Side-chain replacements in a nanobody against a Rosa protein

The target is a putative RNA recognition motif 2, nucleotide-binding alpha-beta plait domain-containing protein from Rosa: MRRLRKRNGRKRNIGALSRGATGEGGVIPFPSGPDQQQNGSSATTTIMIKNIPNQFRSDLLDILTEHCLVENLDAVVRSDPNKSEFDFVYLPMDFNKNRGSNLGYAFVNFTGAIGAQRFYQRYHNFEWDVEQNKKTCAITCAKIQGKKALIGNFRRKVFRCECDEYLPVVVAPPCDGVSPPKLTPLGKLRGAPKYPTSRLRI

The starting nanobody, numbered sequentially rather than by an antibody scheme: QVQLQESGGGLVQPGGSLRLSCIASGRTFDILLMGWFRQVPGKERTFVSGIIRGDDTIYYVNSVKGRFTISRDRAKNTVYLQMNSLKPEDTAVYYCAAFVLGERRLYWGQGTQVTVSS

Backbone model:
Amino acid sequence: MRRLRKRNGRKRNIGALSRGATGEGGVIPFPSGPDQQQNGSSATTTIMIKNIPNQFRSDLLDILTEHCLVENLDAVVRSDPNKSEFDFVYLPMDFNKNRGSNLGYAFVNFTGAIGAQRFYQRYHNFEWDVEQNKKTCAITCAKIQGKKALIGNFRRKVFRCECDEYLPVVVAPPCDGVSPPKLTPLGKLRGAPKYPTSRLRI
Amino acid sequence: QVQLQESGGGLVQPGGSLRLSCIASGRTFDILLMGWFRQVPGKERTFVSGIIRGDDTIYYVNSVKGRFTISRDRAKNTVYLQMNSLKPEDTAVYYCAAFVLGERRLYWGQGTQVTVSS
């Protein structure tokens, strides 16, 4: 069963061409109606990724890590000092009805706005080709911005999930694609079994 | 669990050529990128060149572009770095690197010395 694997479809992934058509204005604003930044600097570092295939679990970390590695190599070639690094990930899982499936969206924080912009440019409107799933990735600004605010929001939340692998996580040090991400869960488990009963679908 | 073995380093005169080879073994199915870094004593490893498995996208740092050529033998899980028009500033230990999808990390070889000296 194939997961997120590019079948030779990089050239047919029009994302690079679409990105070239729309994303050339320096700091790239994310489309979001009432959530626009006041100062216009597009200091967005936290994104919401929508329309994620429901079978994804660790695939999101693979996507983020590969993206950061490739973008940082590109940056070296361009002599661009800005790194792509992420330091927070939350992929909410369906604990009750479809155990092992995500809810179709995720939150990610990058350490800088340029990293968030690069991910947006590559993955906004990206067509997931997972077992002929036709979902199209959509990326918007998250309402909660920045690592500090995310930690404050989630550290006291109680989650009804089977184990801590379903919780939001902080990544420290930030993951730039070179070293494996080290994950620290946020929040507390309540009423969940001590031993997880679900497994990764991948 | 990927192992990388470099070869092909040595001593050459300025303007000379060397060809580095790196063979990957172990669980090589998920290698996304293979490439080369280099390190002079007292400094951090710096990127030289890399090649992406799927579409053969190739990267070169500007200081070697036009002089170095990276290539790949998919059947042998081997990457090559042809280094032409070598300069004294190319002197370094050259490390093969492989990024393994799913392990989310780079693996390194033991390094091979390249010395450019008259």

All structures and effects on binding here are computed, and none is measured.

The binder's Arg105, in CDR3, rests against the target's Pro180. What does R105M do?

Prediction: The mutant scores far below the starting design. No reliable binding pose emerges, so contacts cannot explain the loss.

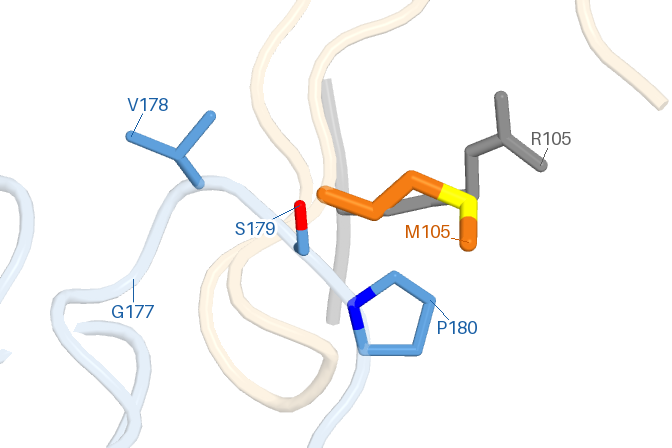
R105M overlaid on the earlier pose near target Ser179 and Pro180, with the old side chain gray, the new one orange and target residues blue. Dashes in these pictures mark polar contacts in a single prediction; the discussion ignores those that don't recur across predictions.

What if R105F replaces that same neighbor of target Pro180, together with F29M at a CDR1 position lacking steady target contact?

Prediction: Predicted binding is much stronger, and this mutant becomes the current lead. Phe105 lies against target Ser179 and Pro180, while Met29 makes no steady contact. The pose shifts, adding contacts with target Leu73, Ser79 and Gly177. An aromatic ring against proline is a plausible gain, but neither replacement is tested alone.

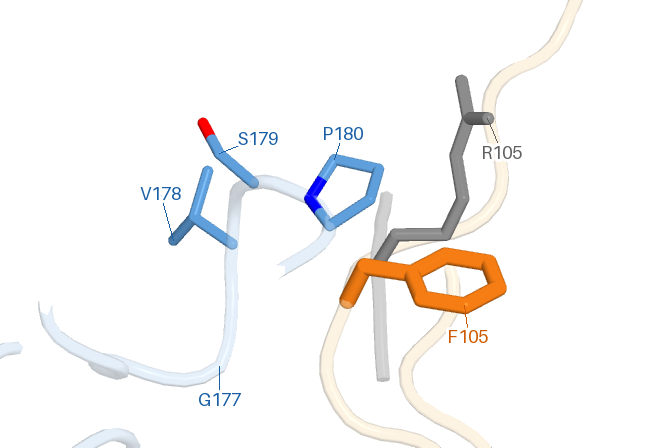
R105F beside target Ser179 and Pro180.

In CDR3, Arg104 touches the target's Leu61, Thr65 and Pro181 and forms a salt bridge with its Asp62. How does R104Q fare?

Prediction: It scores far below the current lead. Gln104 keeps those neighbors but offers Asp62 only a hydrogen bond, and other CDR3 contacts with target Glu66 and Gly177 disappear. Glutamine probably gives up the charge pairing without adding nonpolar contact in return.

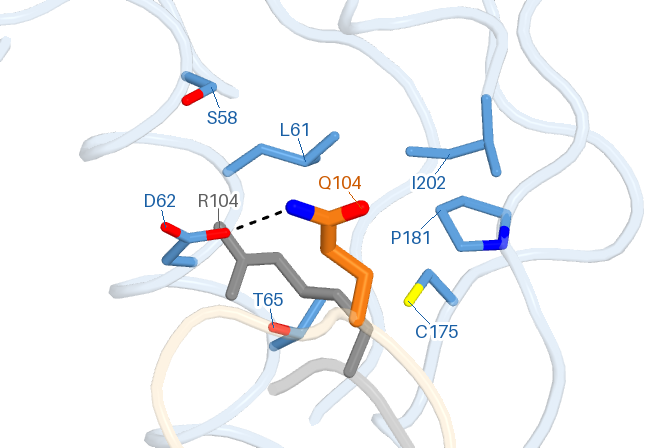
R104Q with target Leu61, Asp62, Thr65 and Pro181.

The CDR3 residue Phe99 covers target Thr65, Glu66, Leu69 and Gly177. What follows from F99L?

Prediction: Binding is predicted to be much weaker, with no dependable pose. Leucine is hydrophobic too, but may lack the broad, flat face needed to cover this stretch of helix.

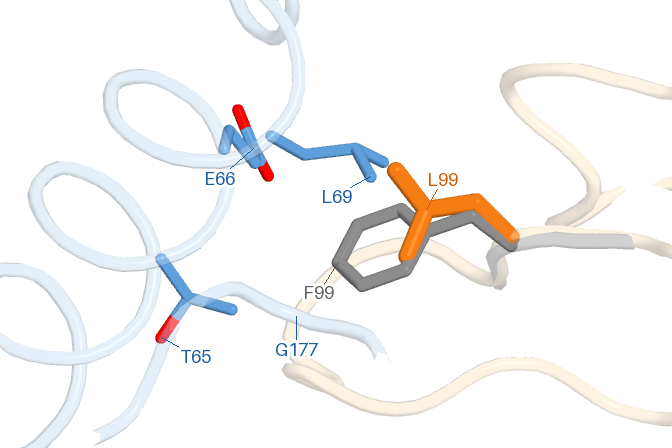
F99L overlaid on the earlier pose near target Thr65, Glu66, Leu69 and Gly177.

The binder's Phe105 sits against target Ser179 and Pro180. What is the effect of F105P?

Prediction: The mutant falls far below the current lead and has no convincing pose. Proline removes the aromatic ring and constrains the backbone, either of which could disturb CDR3.

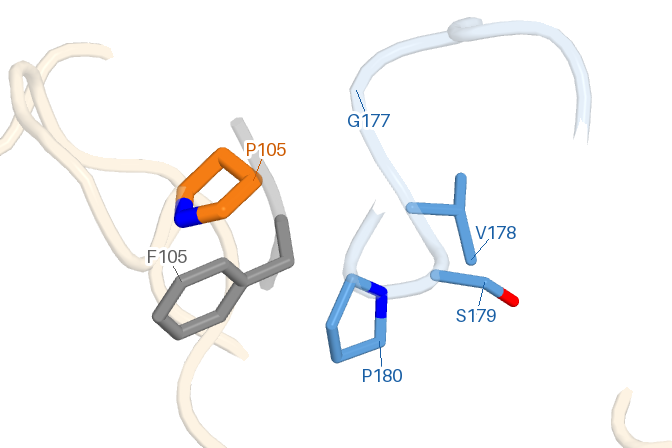
F105P overlaid on the earlier pose near target Ser179 and Pro180.

How does F99A compare, at the position contacting target Thr65, Glu66, Leu69 and Gly177?

Prediction: It scores far lower, and the complex cannot be placed with confidence. A lone methyl group presumably leaves bare the surface that the ring covers.

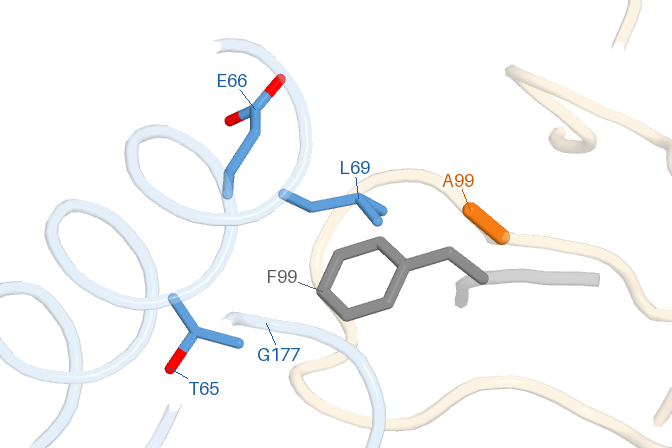
F99A with target Thr65, Glu66, Leu69 and Gly177.

Leu106 in CDR3 leans on target Val178, and its backbone hydrogen-bonds to the backbones of target Gly177 and Val178. What happens with L106Y?

Prediction: Predicted binding is much weaker, with no trustworthy pose. A long, rigid ring may fit poorly where the two backbones run so close.

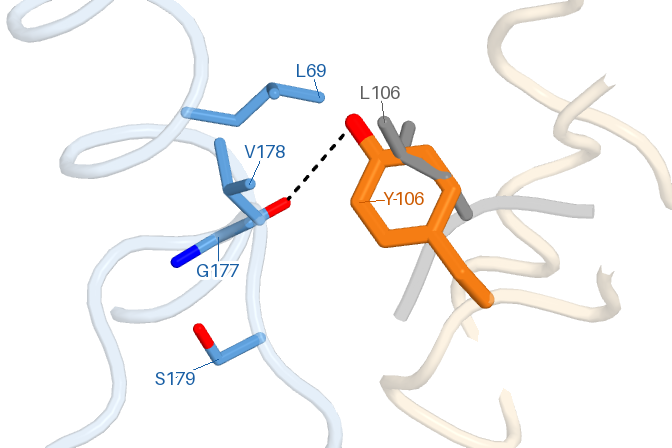
L106Y with target Leu69, Gly177 and Val178.

Tyr59 in CDR2 touches the target's Leu73, Asp74 and Val77, hydrogen-bonding to Asp74. What does Y59K bring?

Prediction: The mutant scores above the current lead and takes its place. Lys59 forms a salt bridge with Asp74, which likely outweighs the lost ring contacts. Elsewhere, binder Ile52 gains target Val70 and binder Leu106 gains target Leu69, while a few other contacts lapse.

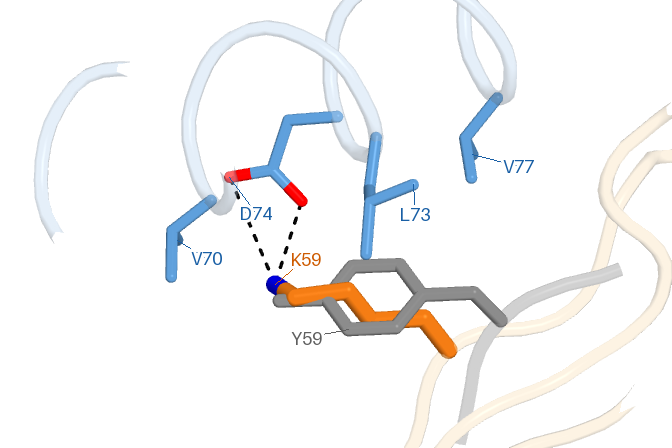
Y59K with target Leu73, Asp74 and Val77.

The binder's Arg104 still pairs with target Asp62 and touches Leu61, Thr65 and Pro181. How does R104M change things?

Prediction: Predicted binding is stronger, and Met104 is carried forward in the current lead. It gives up the salt bridge and nestles among target Phe86, Cys175, Pro181 and Leu183. A flexible, nonpolar chain seems to reach a hydrophobic pocket that neither arginine nor glutamine uses.

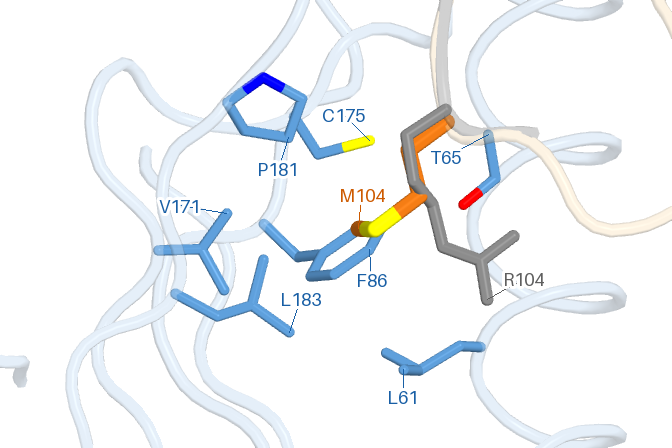
R104M with target Phe86, Cys175, Pro181 and Leu183.

The binder's Leu106 now touches target Leu69 and Val178, with a backbone hydrogen bond to Val178. Where does L106D land?

Prediction: It lands far below the current lead, without a credible pose. Putting a carboxylate between two hydrophobic side chains probably costs it water with no partner in exchange.

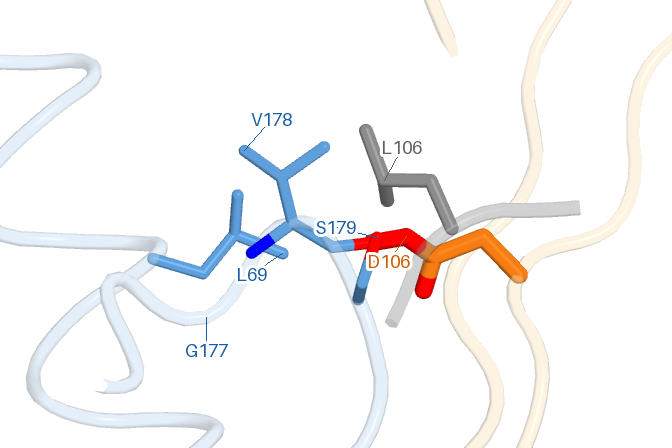
L106D with target Leu69 and Val178.

Leu33 in CDR1 contacts target Leu73, and binder Phe99 contacts target Thr65, Glu66 and Leu69. What do L33D and F99R do together?

Prediction: Binding is expected to be much weaker. The pose moves, Asp33 only grazes target Leu69, and binder Leu101 leaves target Asp62. Arg99 makes a salt bridge with Glu66 but loses Thr65 and Leu69. One charge pair apparently cannot repay the lost nonpolar contact, though the blame cannot be divided between the replacements.

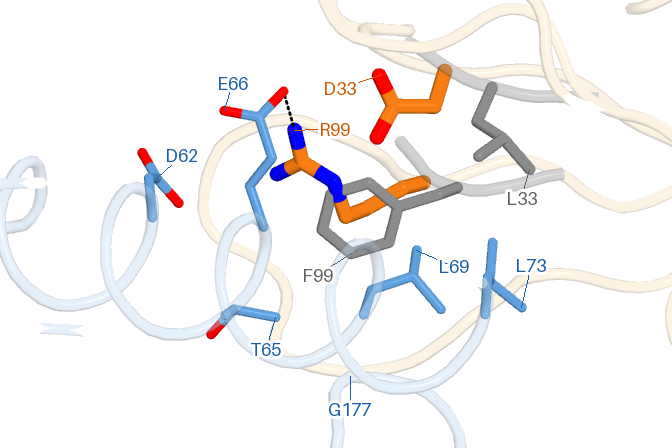
L33D and F99R with target Thr65, Glu66, Leu69 and Leu73.

What does L106F do where the binder's leucine meets target Leu69 and Val178?

Prediction: This mutant scores far below the current lead. Phe106 keeps both neighbors and the backbone hydrogen bond, so its own contacts do not explain the drop. Its bulk may nudge the interface: some contacts form elsewhere, but binder Leu33 loses target Leu73 and binder Leu101 loses target Asp62.

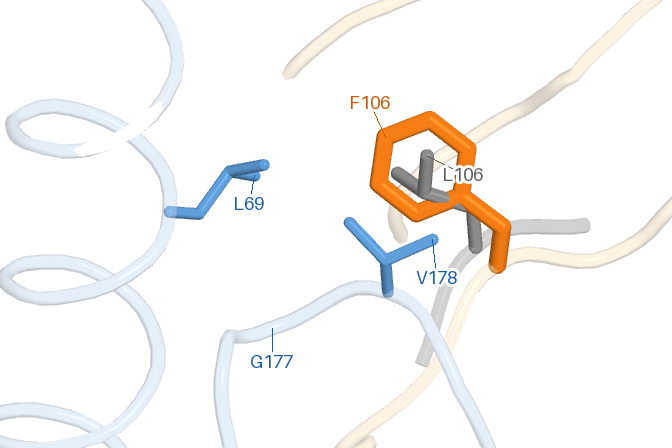
L106F with target Leu69, Gly177 and Val178.

And what of L106G, at the same site beside target Leu69 and Val178?

Prediction: Predicted binding is much weaker. The backbone bond to Val178 survives, but the side-chain contacts vanish, the pose changes and binder Phe99 slips off target Thr65 and Glu66. With the other mutants here, this suggests a need for a nonpolar side chain of about leucine's size.

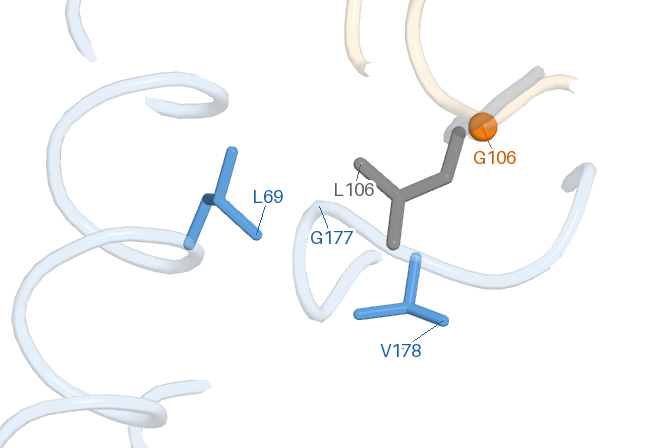
L106G with target Leu69, Gly177 and Val178.

The binder's Met104 sits among target Phe86, Cys175, Pro181 and Leu183. What is the result of M104N?

Prediction: The score drops far below that of the current lead. In an altered pose, Asn104 touches target Thr65 and hydrogen-bonds to target Asp62. It is probably too short and polar for the pocket, and, as with glutamine, the hydrogen bond seems a poor substitute.

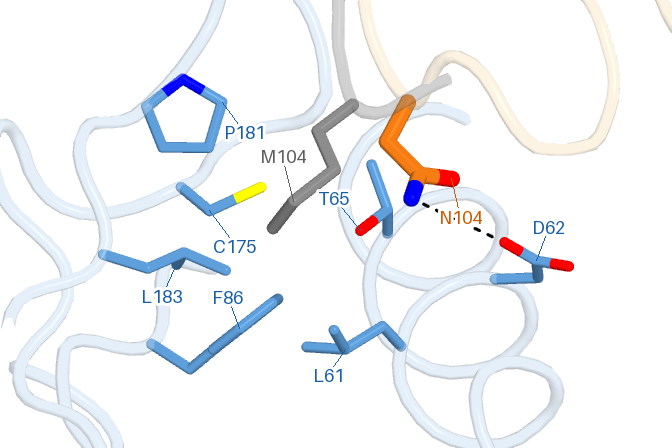
M104N with target Asp62, Thr65, Phe86, Cys175, Pro181 and Leu183.

Gly102 in CDR3 only brushes target Asp62. How does G102L perform?

Prediction: It scores below the current lead. Leu102 makes a backbone hydrogen bond to Asp62 but adds no side-chain packing, and binder Leu33 loses target Leu73. The loop may benefit from glycine's flexibility.

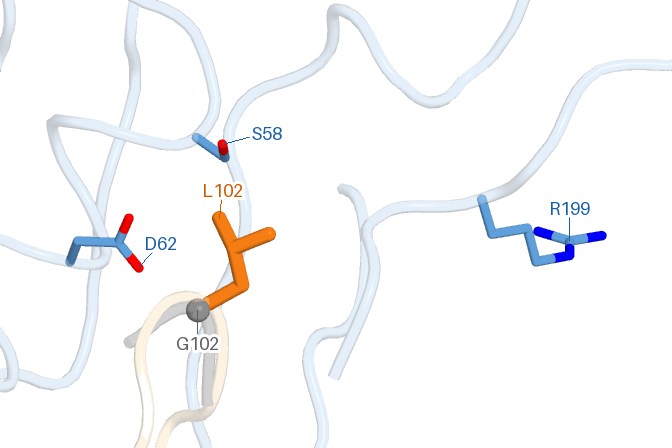
G102L with target Ser58, Asp62 and Arg199.

What happens when M104Y replaces the methionine lodged against target Phe86, Cys175, Pro181 and Leu183?

Prediction: Predicted binding is weaker, though the loss is smaller than with asparagine. Tyr104 lies against target Leu61, Thr65 and Pro181. Its rigid ring appears to keep some nonpolar contact while missing most of the pocket.

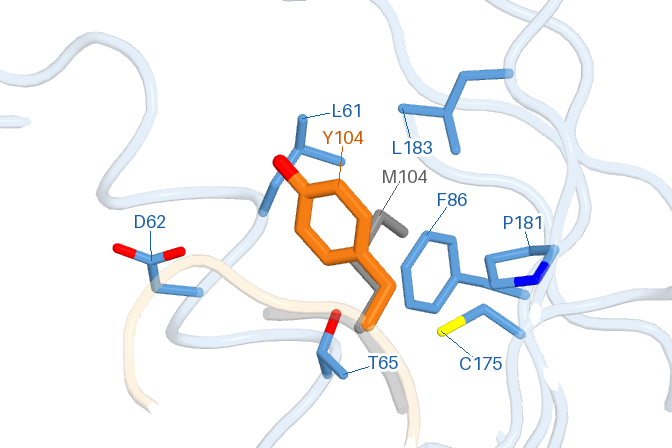
M104Y with target Leu61, Thr65, Phe86, Cys175, Pro181 and Leu183.

The binder's Phe99 spans target Thr65, Glu66 and Leu69. What comes of F99W?

Prediction: The mutant scores about level with the current lead, which keeps Phe99. Trp99 touches the same residues. Set against leucine and alanine, this suggests that an aromatic face matters here and a larger one adds little.

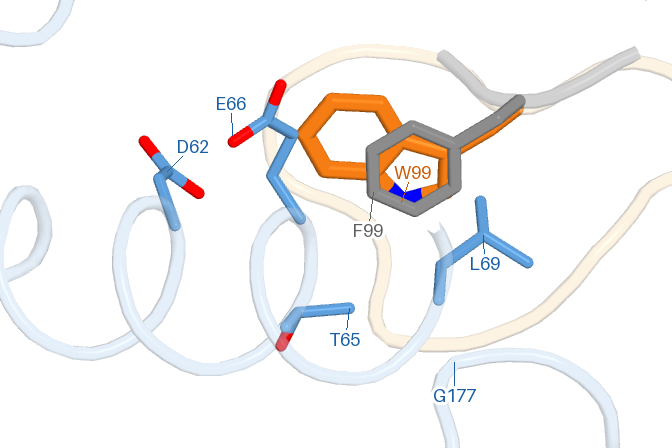
F99W with target Thr65, Glu66 and Leu69.

Binder Leu33 touches target Leu73, and binder Phe105 touches target Ser179 and Pro180. How does the pairing of L33F and F105V fare?

Prediction: Binding is predicted to be much weaker. Phe33 keeps Leu73 and adds target Leu69, while Val105 keeps both neighbors, so the contacts offer no clear explanation. Valine may cover the proline less well, or Phe33 may crowd the helix; the pair cannot separate these possibilities.

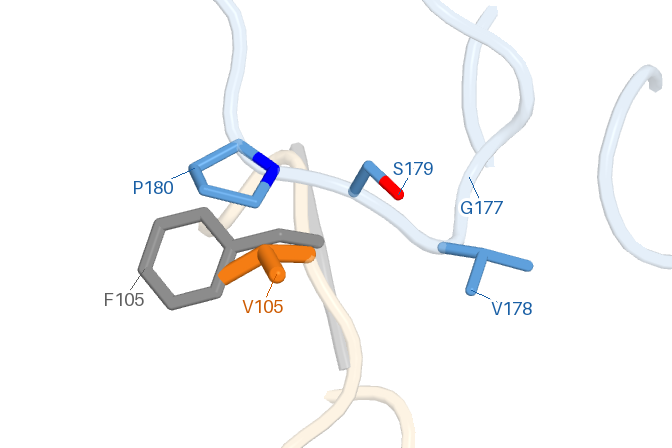
F105V beside target Ser179 and Pro180.

The best design overall carries F29M, Y59K, R104M and R105F, and scores far above the start with a confidently modelled interface: QVQLQESGGGLVQPGGSLRLSCIASGRTMDILLMGWFRQVPGKERTFVSGIIRGDDTIKYVNSVKGRFTISRDRAKNTVYLQMNSLKPEDTAVYYCAAFVLGEMFLYWGQGTQVTVSS

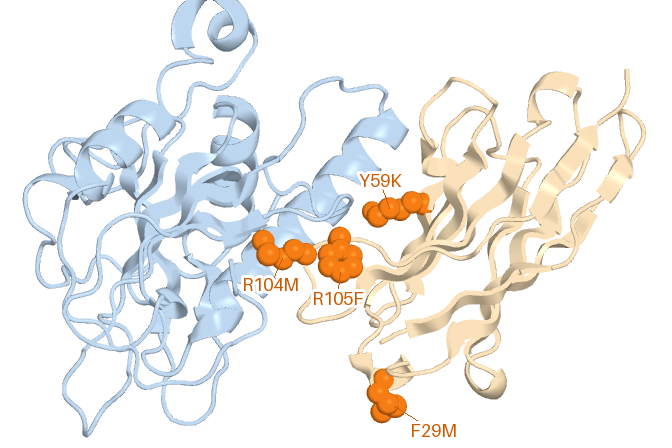
The final complex, with the target pale blue, the binder pale orange and the side chains that differ from the start as orange spheres.

The predictions favor a largely nonpolar interface carried by CDR3. They call for an aromatic residue, phenylalanine or tryptophan, at binder position 99 over target Thr65, Glu66 and Leu69, and for flexible methionine at 104 among target Phe86, Cys175, Pro181 and Leu183. At 106 they favor leucine between target Leu69 and Val178, with its backbone bonded to Val178. Phenylalanine at 105 against target Ser179 and Pro180 looks best, although it arrives together with Met29.

Outside CDR3, the predictions favor lysine at binder position 59, paired with target Asp74. The binder's Leu33 and framework Phe47 cover target Leu73, with Phe47 also reaching Val76, though neither is tested alone.

The predictions argue against nonaromatic residues at binder position 99, polar amides at 104, methionine or proline at 105, rings, aspartate or glycine at 106, and leucine in place of Gly102. A salt bridge appears worthwhile at target Asp74, but near target Asp62, reaching the hydrophobic pocket is predicted to be worth more.